# Fitting a minibinder to a clostridial YlxR family protein

The target, a YlxR family protein from Clostridia: MSTRRQKRQPLRTCIACREKREQRELLRVTASKDGDVALDSEQKLPGRGAYLCCRHECVAKARKRDLLRRALKCSIPEEIWKDIESAVADVSSLDGESTCSDVSGRDSVANAGSNRP

The starting binder, 72 residues long: SIKEERNDYLDIIQQIIEELEELELSIDEIIELLEESLEAYEEYIAEGYGDVDDEEYIEAAKEKLAELKAQQ

Folding the sequences together gives this model.
Amino acid sequence: MSTRRQKRQPLRTCIACREKREQRELLRVTASKDGDVALDSEQKLPGRGAYLCCRHECVAKARKRDLLRRALKCSIPEEIWKDIESAVADVSSLDGESTCSDVSGRDSVANAGSNRP
Amino acid sequence: SIKEERNDYLDIIQQIIEELEELELSIDEIIELLEESLEAYEEYIAEGYGDVDDEEYIEAAKEKLAELKAQQ
Repeated sequence: MSTRRQKRQPLRTCIACREKREQRELLRVTASKDGDVALDSEQKLPGRGAYLCCRHECVAKARKRDLLRRALKCSIPEEIWKDIESAVADVSSLDGESTCSDVSGRDSVANAGSNRP
Repeated sequence: SIKEERNDYLDIIQQIIEELEELELSIDEIIELLEESLEAYEEYIAEGYGDVDDEEYIEAAKEKLAELKAQQ
């Protein structure tokens, strides 16, 4: 019999692989009523949101099959796709069990010039 | 925050749909809780705090509600 209620995140479905995961483990992309699309790194922005795994294969599938546009019912700017891919790359470069919400707000000033190898 | 309140209602709905026996509540109490949670959740969606997969959970919740009411 549980004596403590632990607050958990509801499950959300990745639009690419259709796996259910806790909300904080996924990338959230939002669209406002005006059609403004944003990568919602902290999962705080209002608007209709769609979720993707922080994996290159899920992002690639969603991009190839236009899943975000169909789900959010608006065009997805190339900038947003670049932001999504950068978030996945940051997670991939970290060893261990980082989540997308952990790395999306990272500012690495010490890595000046790392954008150009 | 408003997103946290929405998530709380969604969590309740998901528990009723998937883990009903773990809720130590009567059918009447579950119906009331589901109706309150569904109404609040739909209101948050109308205000722009809904996500793409919410429609799936709302439809499942309405189906569950009908099943529970049939058991009364």

The target site included a basic stretch from Lys7 to Lys20, the strand residue Arg28, and a loop from Gln43 to Gly47 leading into a strand from Arg48 to Tyr51. Nothing was measured experimentally, so all structures and binding effects here are computed predictions.

Each mutant was compared with the parent sequence, meaning the best design up to that point. The model could not place the starting binder on the target with confidence.

## The beginning of helix 1

R6K+D53Y, in binder helices 1 and 3, was predicted to weaken binding. It kept one positive charge and traded an acid for an aromatic ring. Neither design had a reliable placement, so contacts could not explain the result, and the starting sequence stayed.

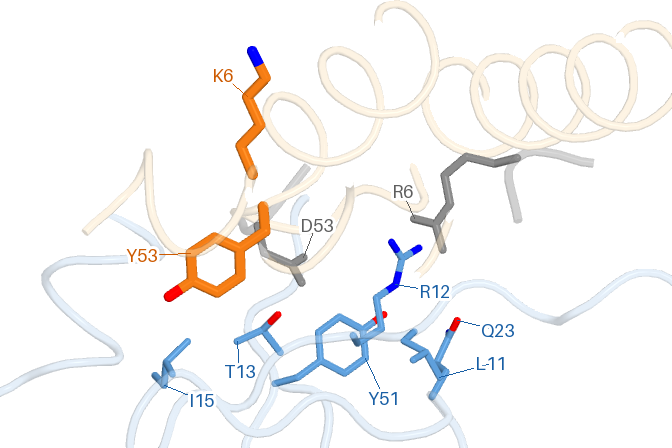
R6K+D53Y near target Arg12, Thr13 and Tyr51, with old side chains gray, new ones orange and target residues blue. Dashes in these pictures mark polar contacts in a single prediction; the text follows the consensus of the predictions, so the two can differ.

With E5P, the binder was less likely to bind, by the model, and the substitution was dropped. Proline removed a negative charge and restricted the backbone early in helix 1, but again there was no dependable interface to inspect.

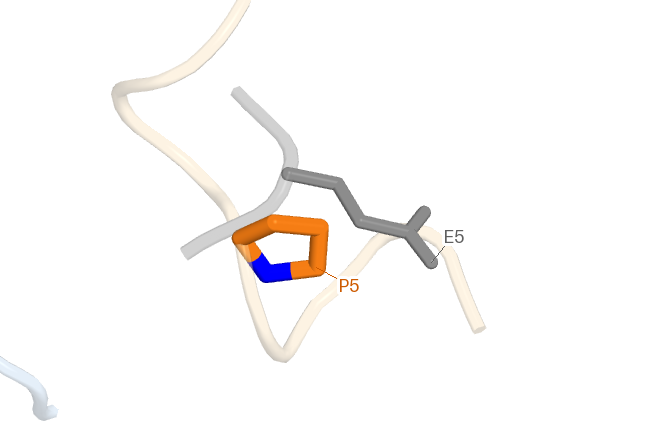
E5P, with the old binder laid onto the new pose and no target residue near enough to draw.

K3R was predicted to bind more tightly and became the parent sequence. The binder now had a defined position, with its Arg3 resting against target Lys44, although close to the like charge of target Arg28. Since lysine and arginine are both positive, the benefit may have come from arginine's broad, flat guanidinium group.

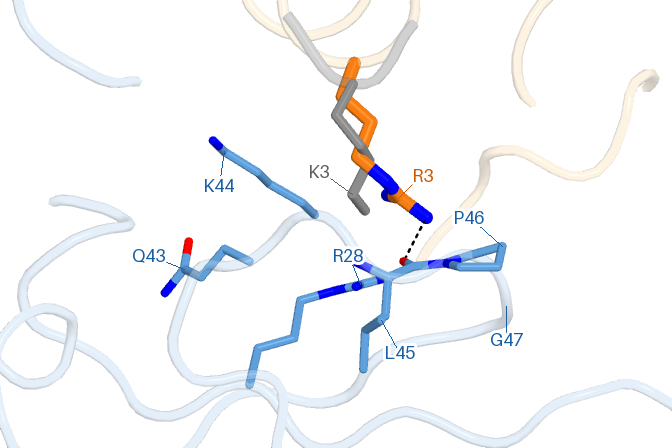
K3R beside target Arg28 and the loop from Gln43 to Gly47.

## The loop into helix 3 and the face of helix 1

L20H+Y41R+D51T made the modelled interaction much weaker and was discarded. Binder Leu20 and Tyr41 had only grazed the target. Asp51, in the loop before helix 3, had formed salt bridges with target Arg12 and Arg28 and hydrogen bonds to target Tyr51 and the Gly49 backbone. Losing that carboxylate plausibly explains why the mutant could not be placed reliably, though D51T was not tested alone.

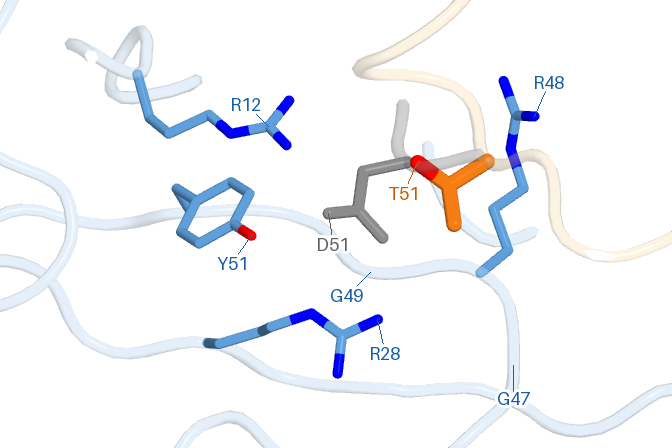
D51T laid onto the parent's pose, among target Arg12, Arg28, Gly49 and Tyr51.

Q14L+D54Q+E56K was predicted to bind far more weakly, so the parent stood. Binder Gln14 had hydrogen-bonded to the backbone of target Leu11, which a leucine side chain cannot do. In helix 3, Asp54 and Glu56 had paired with target Arg12 and Arg18, respectively. Neutralizing one acid and reversing the other's charge probably suited this basic surface poorly, and the placement became uncertain.

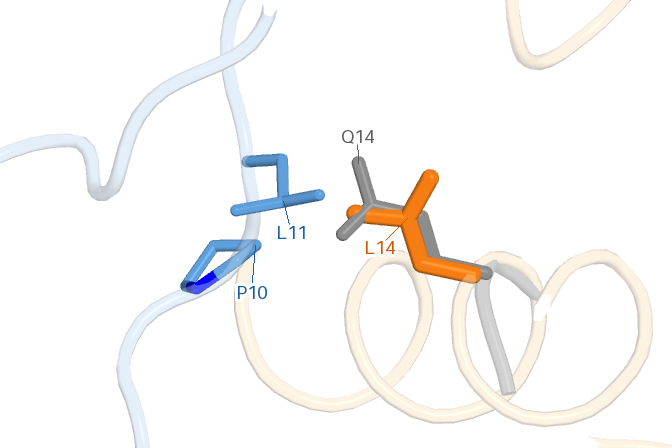
Q14L overlaid on the parent's pose, beside target Pro10 and Leu11.

R3M alone was predicted to weaken binding sharply and was rejected. Methionine is long and flexible but lacks the charged, planar tip of the arginine that had lain against target Lys44. Removing the apparent repulsion with target Arg28 evidently did not compensate, and the binder lost its defined position.

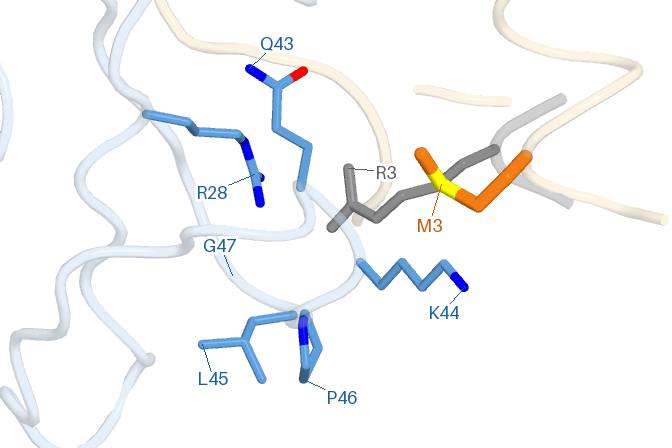
R3M on the parent's pose, near target Arg28 and Lys44.

The model judged R6D+Q14I+V52D much less likely to bind, and it was set aside. Binder Arg6 had sat near target Arg12, where an acid might seem welcome. However, isoleucine could not keep Gln14's hydrogen bond. Binder Val52 had also nestled against target Arg48, Gly49, Ala50 and Ala71, where aspartate might pay heavily for shedding water. The mutant gave no reliable complex in which to separate these effects.

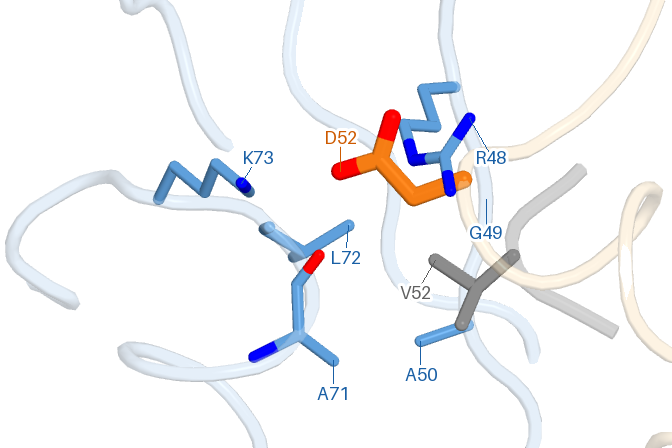
V52D laid onto the parent's pose, facing target Arg48, Gly49, Ala50 and Ala71.

For R3Q+R6D, the modelled interaction got far weaker, leaving the parent unchanged. The pair removed positive charges near target Arg28 and Arg12, yet the model could no longer position the binder with confidence. Together with R3M, this suggested that losing Arg3 was costly, although R6D may have contributed.

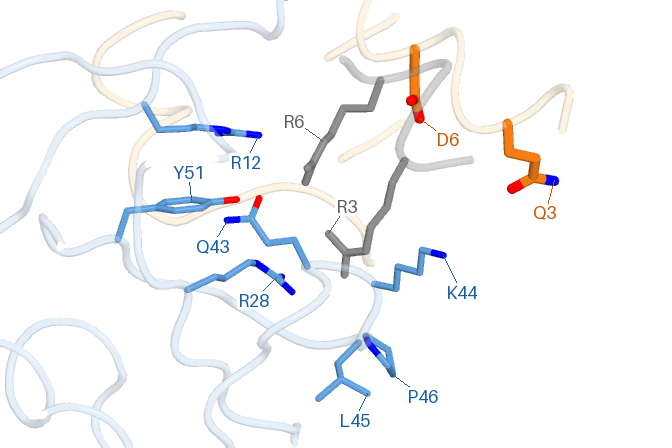
R3Q+R6D on the parent's pose, with target Arg12, Arg28 and Lys44.

## In and around the surface facing target Arg12

I2P+E42K was predicted to bind much more tightly, and both substitutions were carried forward. Neither position, at the start of helix 1 or in helix 2, made a lasting target contact before or after, so contacts did not explain the gain. An effect on the binder's own conformation was possible.

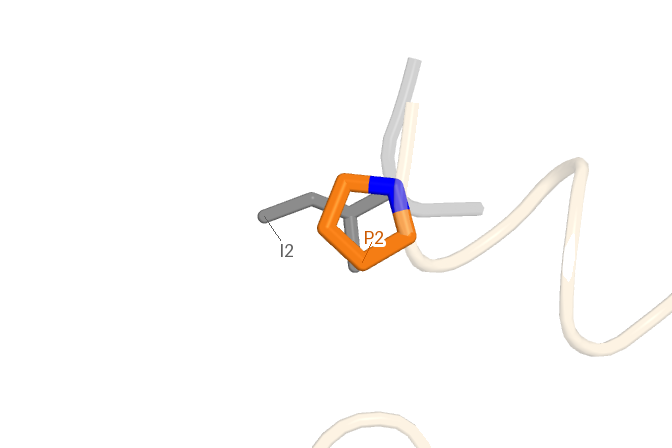
I2P, with no target residue close enough to be shown.

R6K+I30K+E43N strengthened the modelled interaction and gave the next parent sequence. Binder Lys6 stayed near target Arg12, as the arginine had, while positions 30 and 43 in helix 2 remained off the interface. Binder Arg3 gained packing against target Arg28 and Lys44 and came near Arg12, hinting at a small adjustment in fit. R6K had earlier belonged to a losing pair, so its own effect remained unclear.

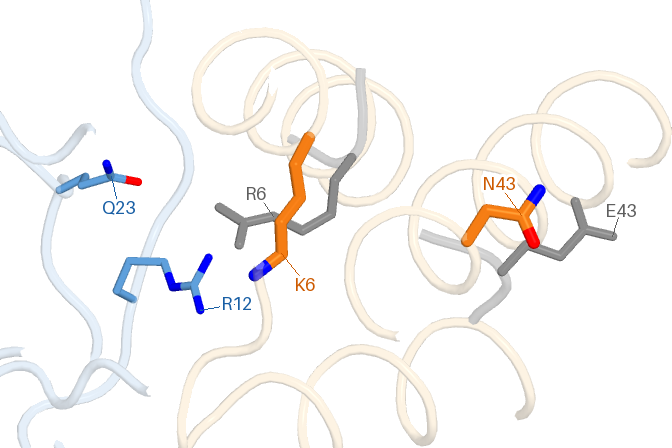
R6K+E43N, shown with target Arg12 and Gln23.

L10Y+D54E was far less likely to bind, by the model, and was not kept. Binder Leu10 had fitted against target Pro10 and Arg12, and Asp54 had formed a salt bridge with that same arginine. Both replacements were larger, so crowding around Arg12 may explain why a clear binding position was lost despite the unchanged charge.

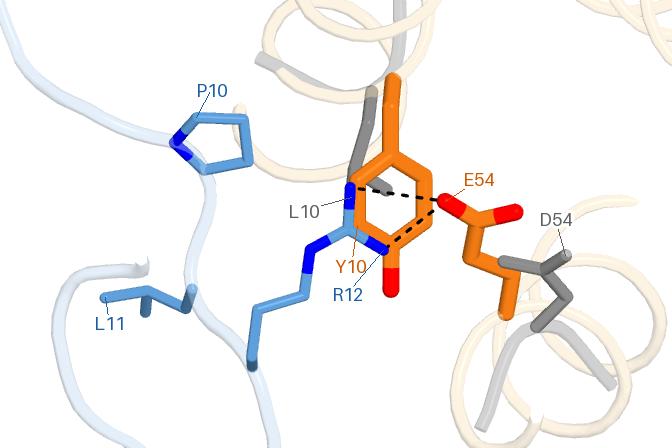
L10Y+D54E overlaid on the parent's pose, around target Pro10, Leu11 and Arg12.

## Helix 1 and the target's loops

R3W was predicted to bind more weakly, so arginine stayed. Tryptophan lay against target Arg28, Leu45 and Pro46, giving up the contact with Lys44. Binder Gly48 also lost its backbone hydrogen bond to target Gly47, and binder Tyr49 left target Pro46. The bulky ring seemed to gain its contacts at the expense of the binder's own loop.

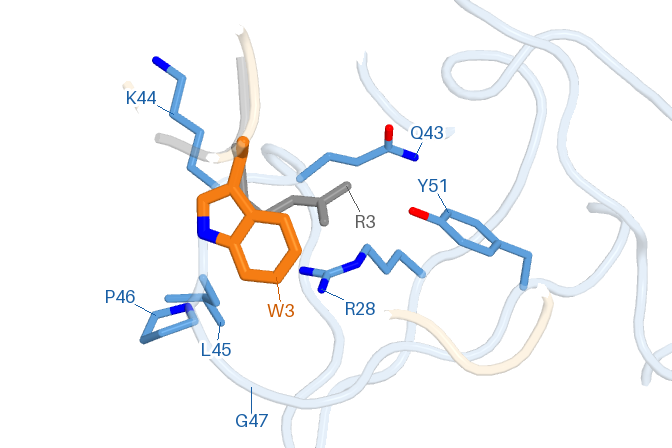
R3W beside target Arg28, Lys44, Leu45 and Pro46.

L20A left predicted binding essentially unchanged and was not adopted. Leu20, in a binder loop, had only brushed target Arg8, and alanine made no persistent contact. The bond between binder Gly48 and target Gly47 disappeared here too, suggesting that its loss alone did not account for the R3W result.

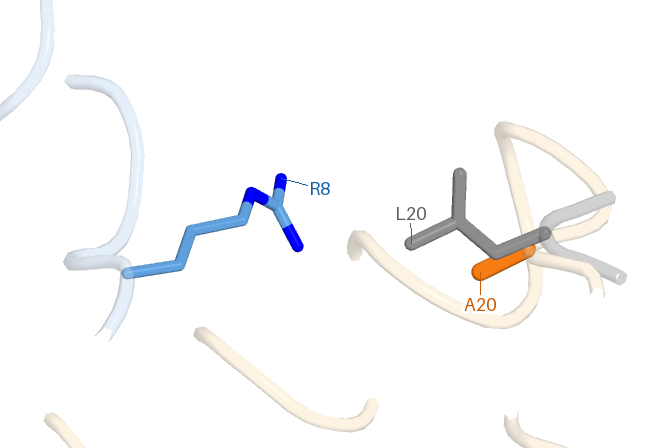
L20A near target Arg8.

With N7Y the modelled interaction got weaker, and the parent was retained. Binder Asn7 had leaned on target Pro10, whereas tyrosine reached target Gln23 and hydrogen-bonded to Tyr51 and the Gln43 backbone. Binder Asp53 gained contact with target Tyr51, but binder Gly48 and Tyr49 lost their hold on the target loop. As with R3W, new contacts apparently failed to repay those displaced.

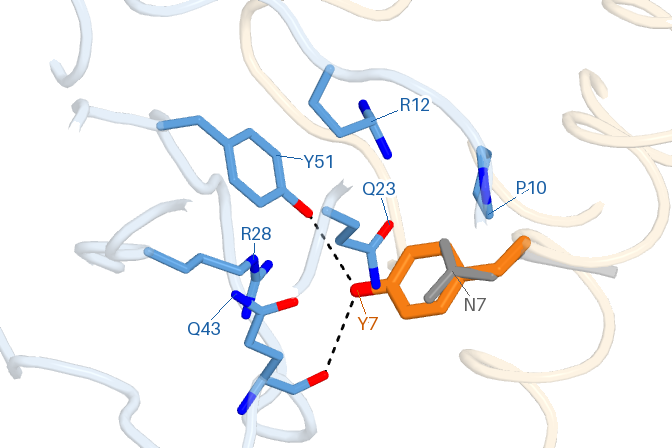
N7Y among target Pro10, Gln23, Gln43 and Tyr51.

E5P+I17V+E22L was predicted to strengthen binding and became the parent sequence. Positions 5 and 17 in helix 1 had no stable target contact in either design, while the new loop residue Leu22 just reached target Arg8. Elsewhere, binder Ser1 gained a hydrogen bond to the target Lys44 backbone, and binder Tyr41 gained one to target Arg12. Binder Asp51 and Tyr57 lost theirs to the backbones of target Gly49 and Leu11. The benefit may thus have been indirect. E5P had been unfavorable alone in the starting sequence, so either its context mattered or its companions outweighed it.

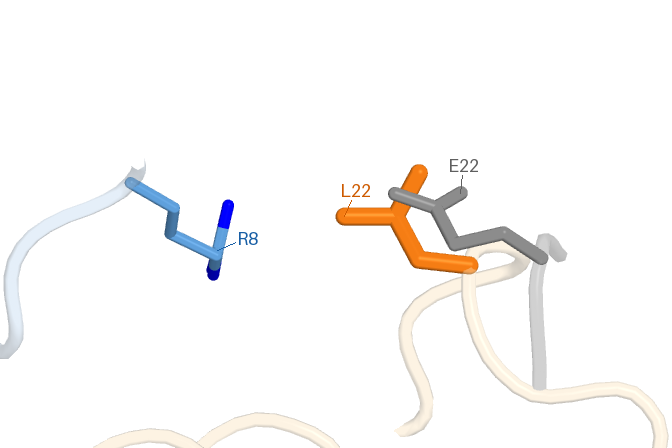
E22L beside target Arg8.

## The binder loop against the target strand

D51L+V52S+Y57H was predicted to bind much more weakly and was rejected. Leucine could not reproduce binder Asp51's salt bridges with target Arg12 and Arg28. Serine offered less nonpolar surface than Val52 to target Ala50 and Ala71, and histidine was shorter than Tyr57, which had lain against target Arg12 and Lys20 and hydrogen-bonded to Thr13. Any of these changes could have cost the binder its dependable placement.

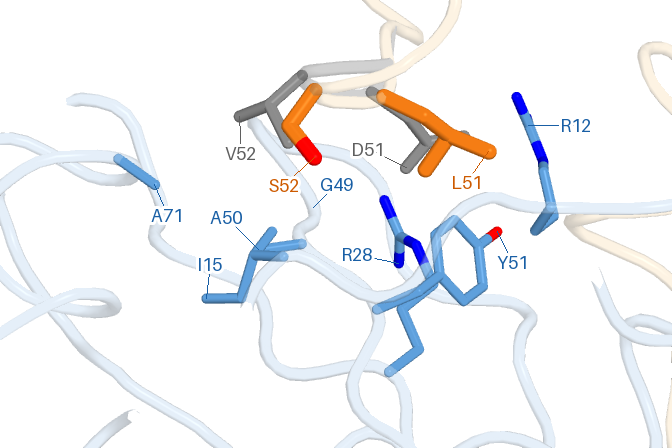
D51L+V52S laid onto the parent's pose, near target Arg12, Arg28, Ala50 and Ala71.

## What the target wants from a binder

The best design carried I2P+K3R+E5P+R6K+I17V+E22L+I30K+E42K+E43N. It had a confidently modelled interface and was predicted to bind far more tightly than the start.

Its sequence: SPREPKNDYLDIIQQIVEELELLELSIDEKIELLEESLEAYKNYIAEGYGDVDDEEYIEAAKEKLAELKAQQ

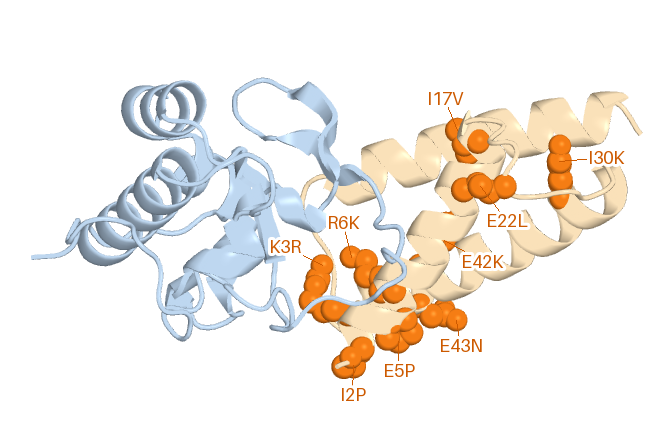
The whole final complex, with the target pale blue, the binder pale orange and side chains that differ from the start as orange spheres.

The predictions favored acidic side chains facing the target's basic ones. Binder Asp51 bridged target Arg12 and Arg28, Asp53 and Asp54 also engaged Arg12, and Glu56 met Arg18 and Lys20. Along helix 1, Glu4 and Asp8 paired with target Lys7, and Asp11 with target Arg8.

They also favored a close fit of binder residues 48 to 52, with backbone hydrogen bonds to target Gly47 and Gly49 and a compact nonpolar side chain at binder position 52. The binder's Leu10, polar Gln14 and aromatic Tyr57 were retained too, though these positions, like 51, 52, 54 and 56, were only varied in combinations. Single substitutions supported arginine at position 3, despite its positive neighbors, and asparagine over tyrosine at position 7.

By these predictions, a designer should avoid stripping acids from the interface, making position 52 polar, or putting large rings at positions 3, 7 and perhaps 10. Positions off the interface also deserve attention, since the largest predicted gain came from substitutions with no lasting target contact.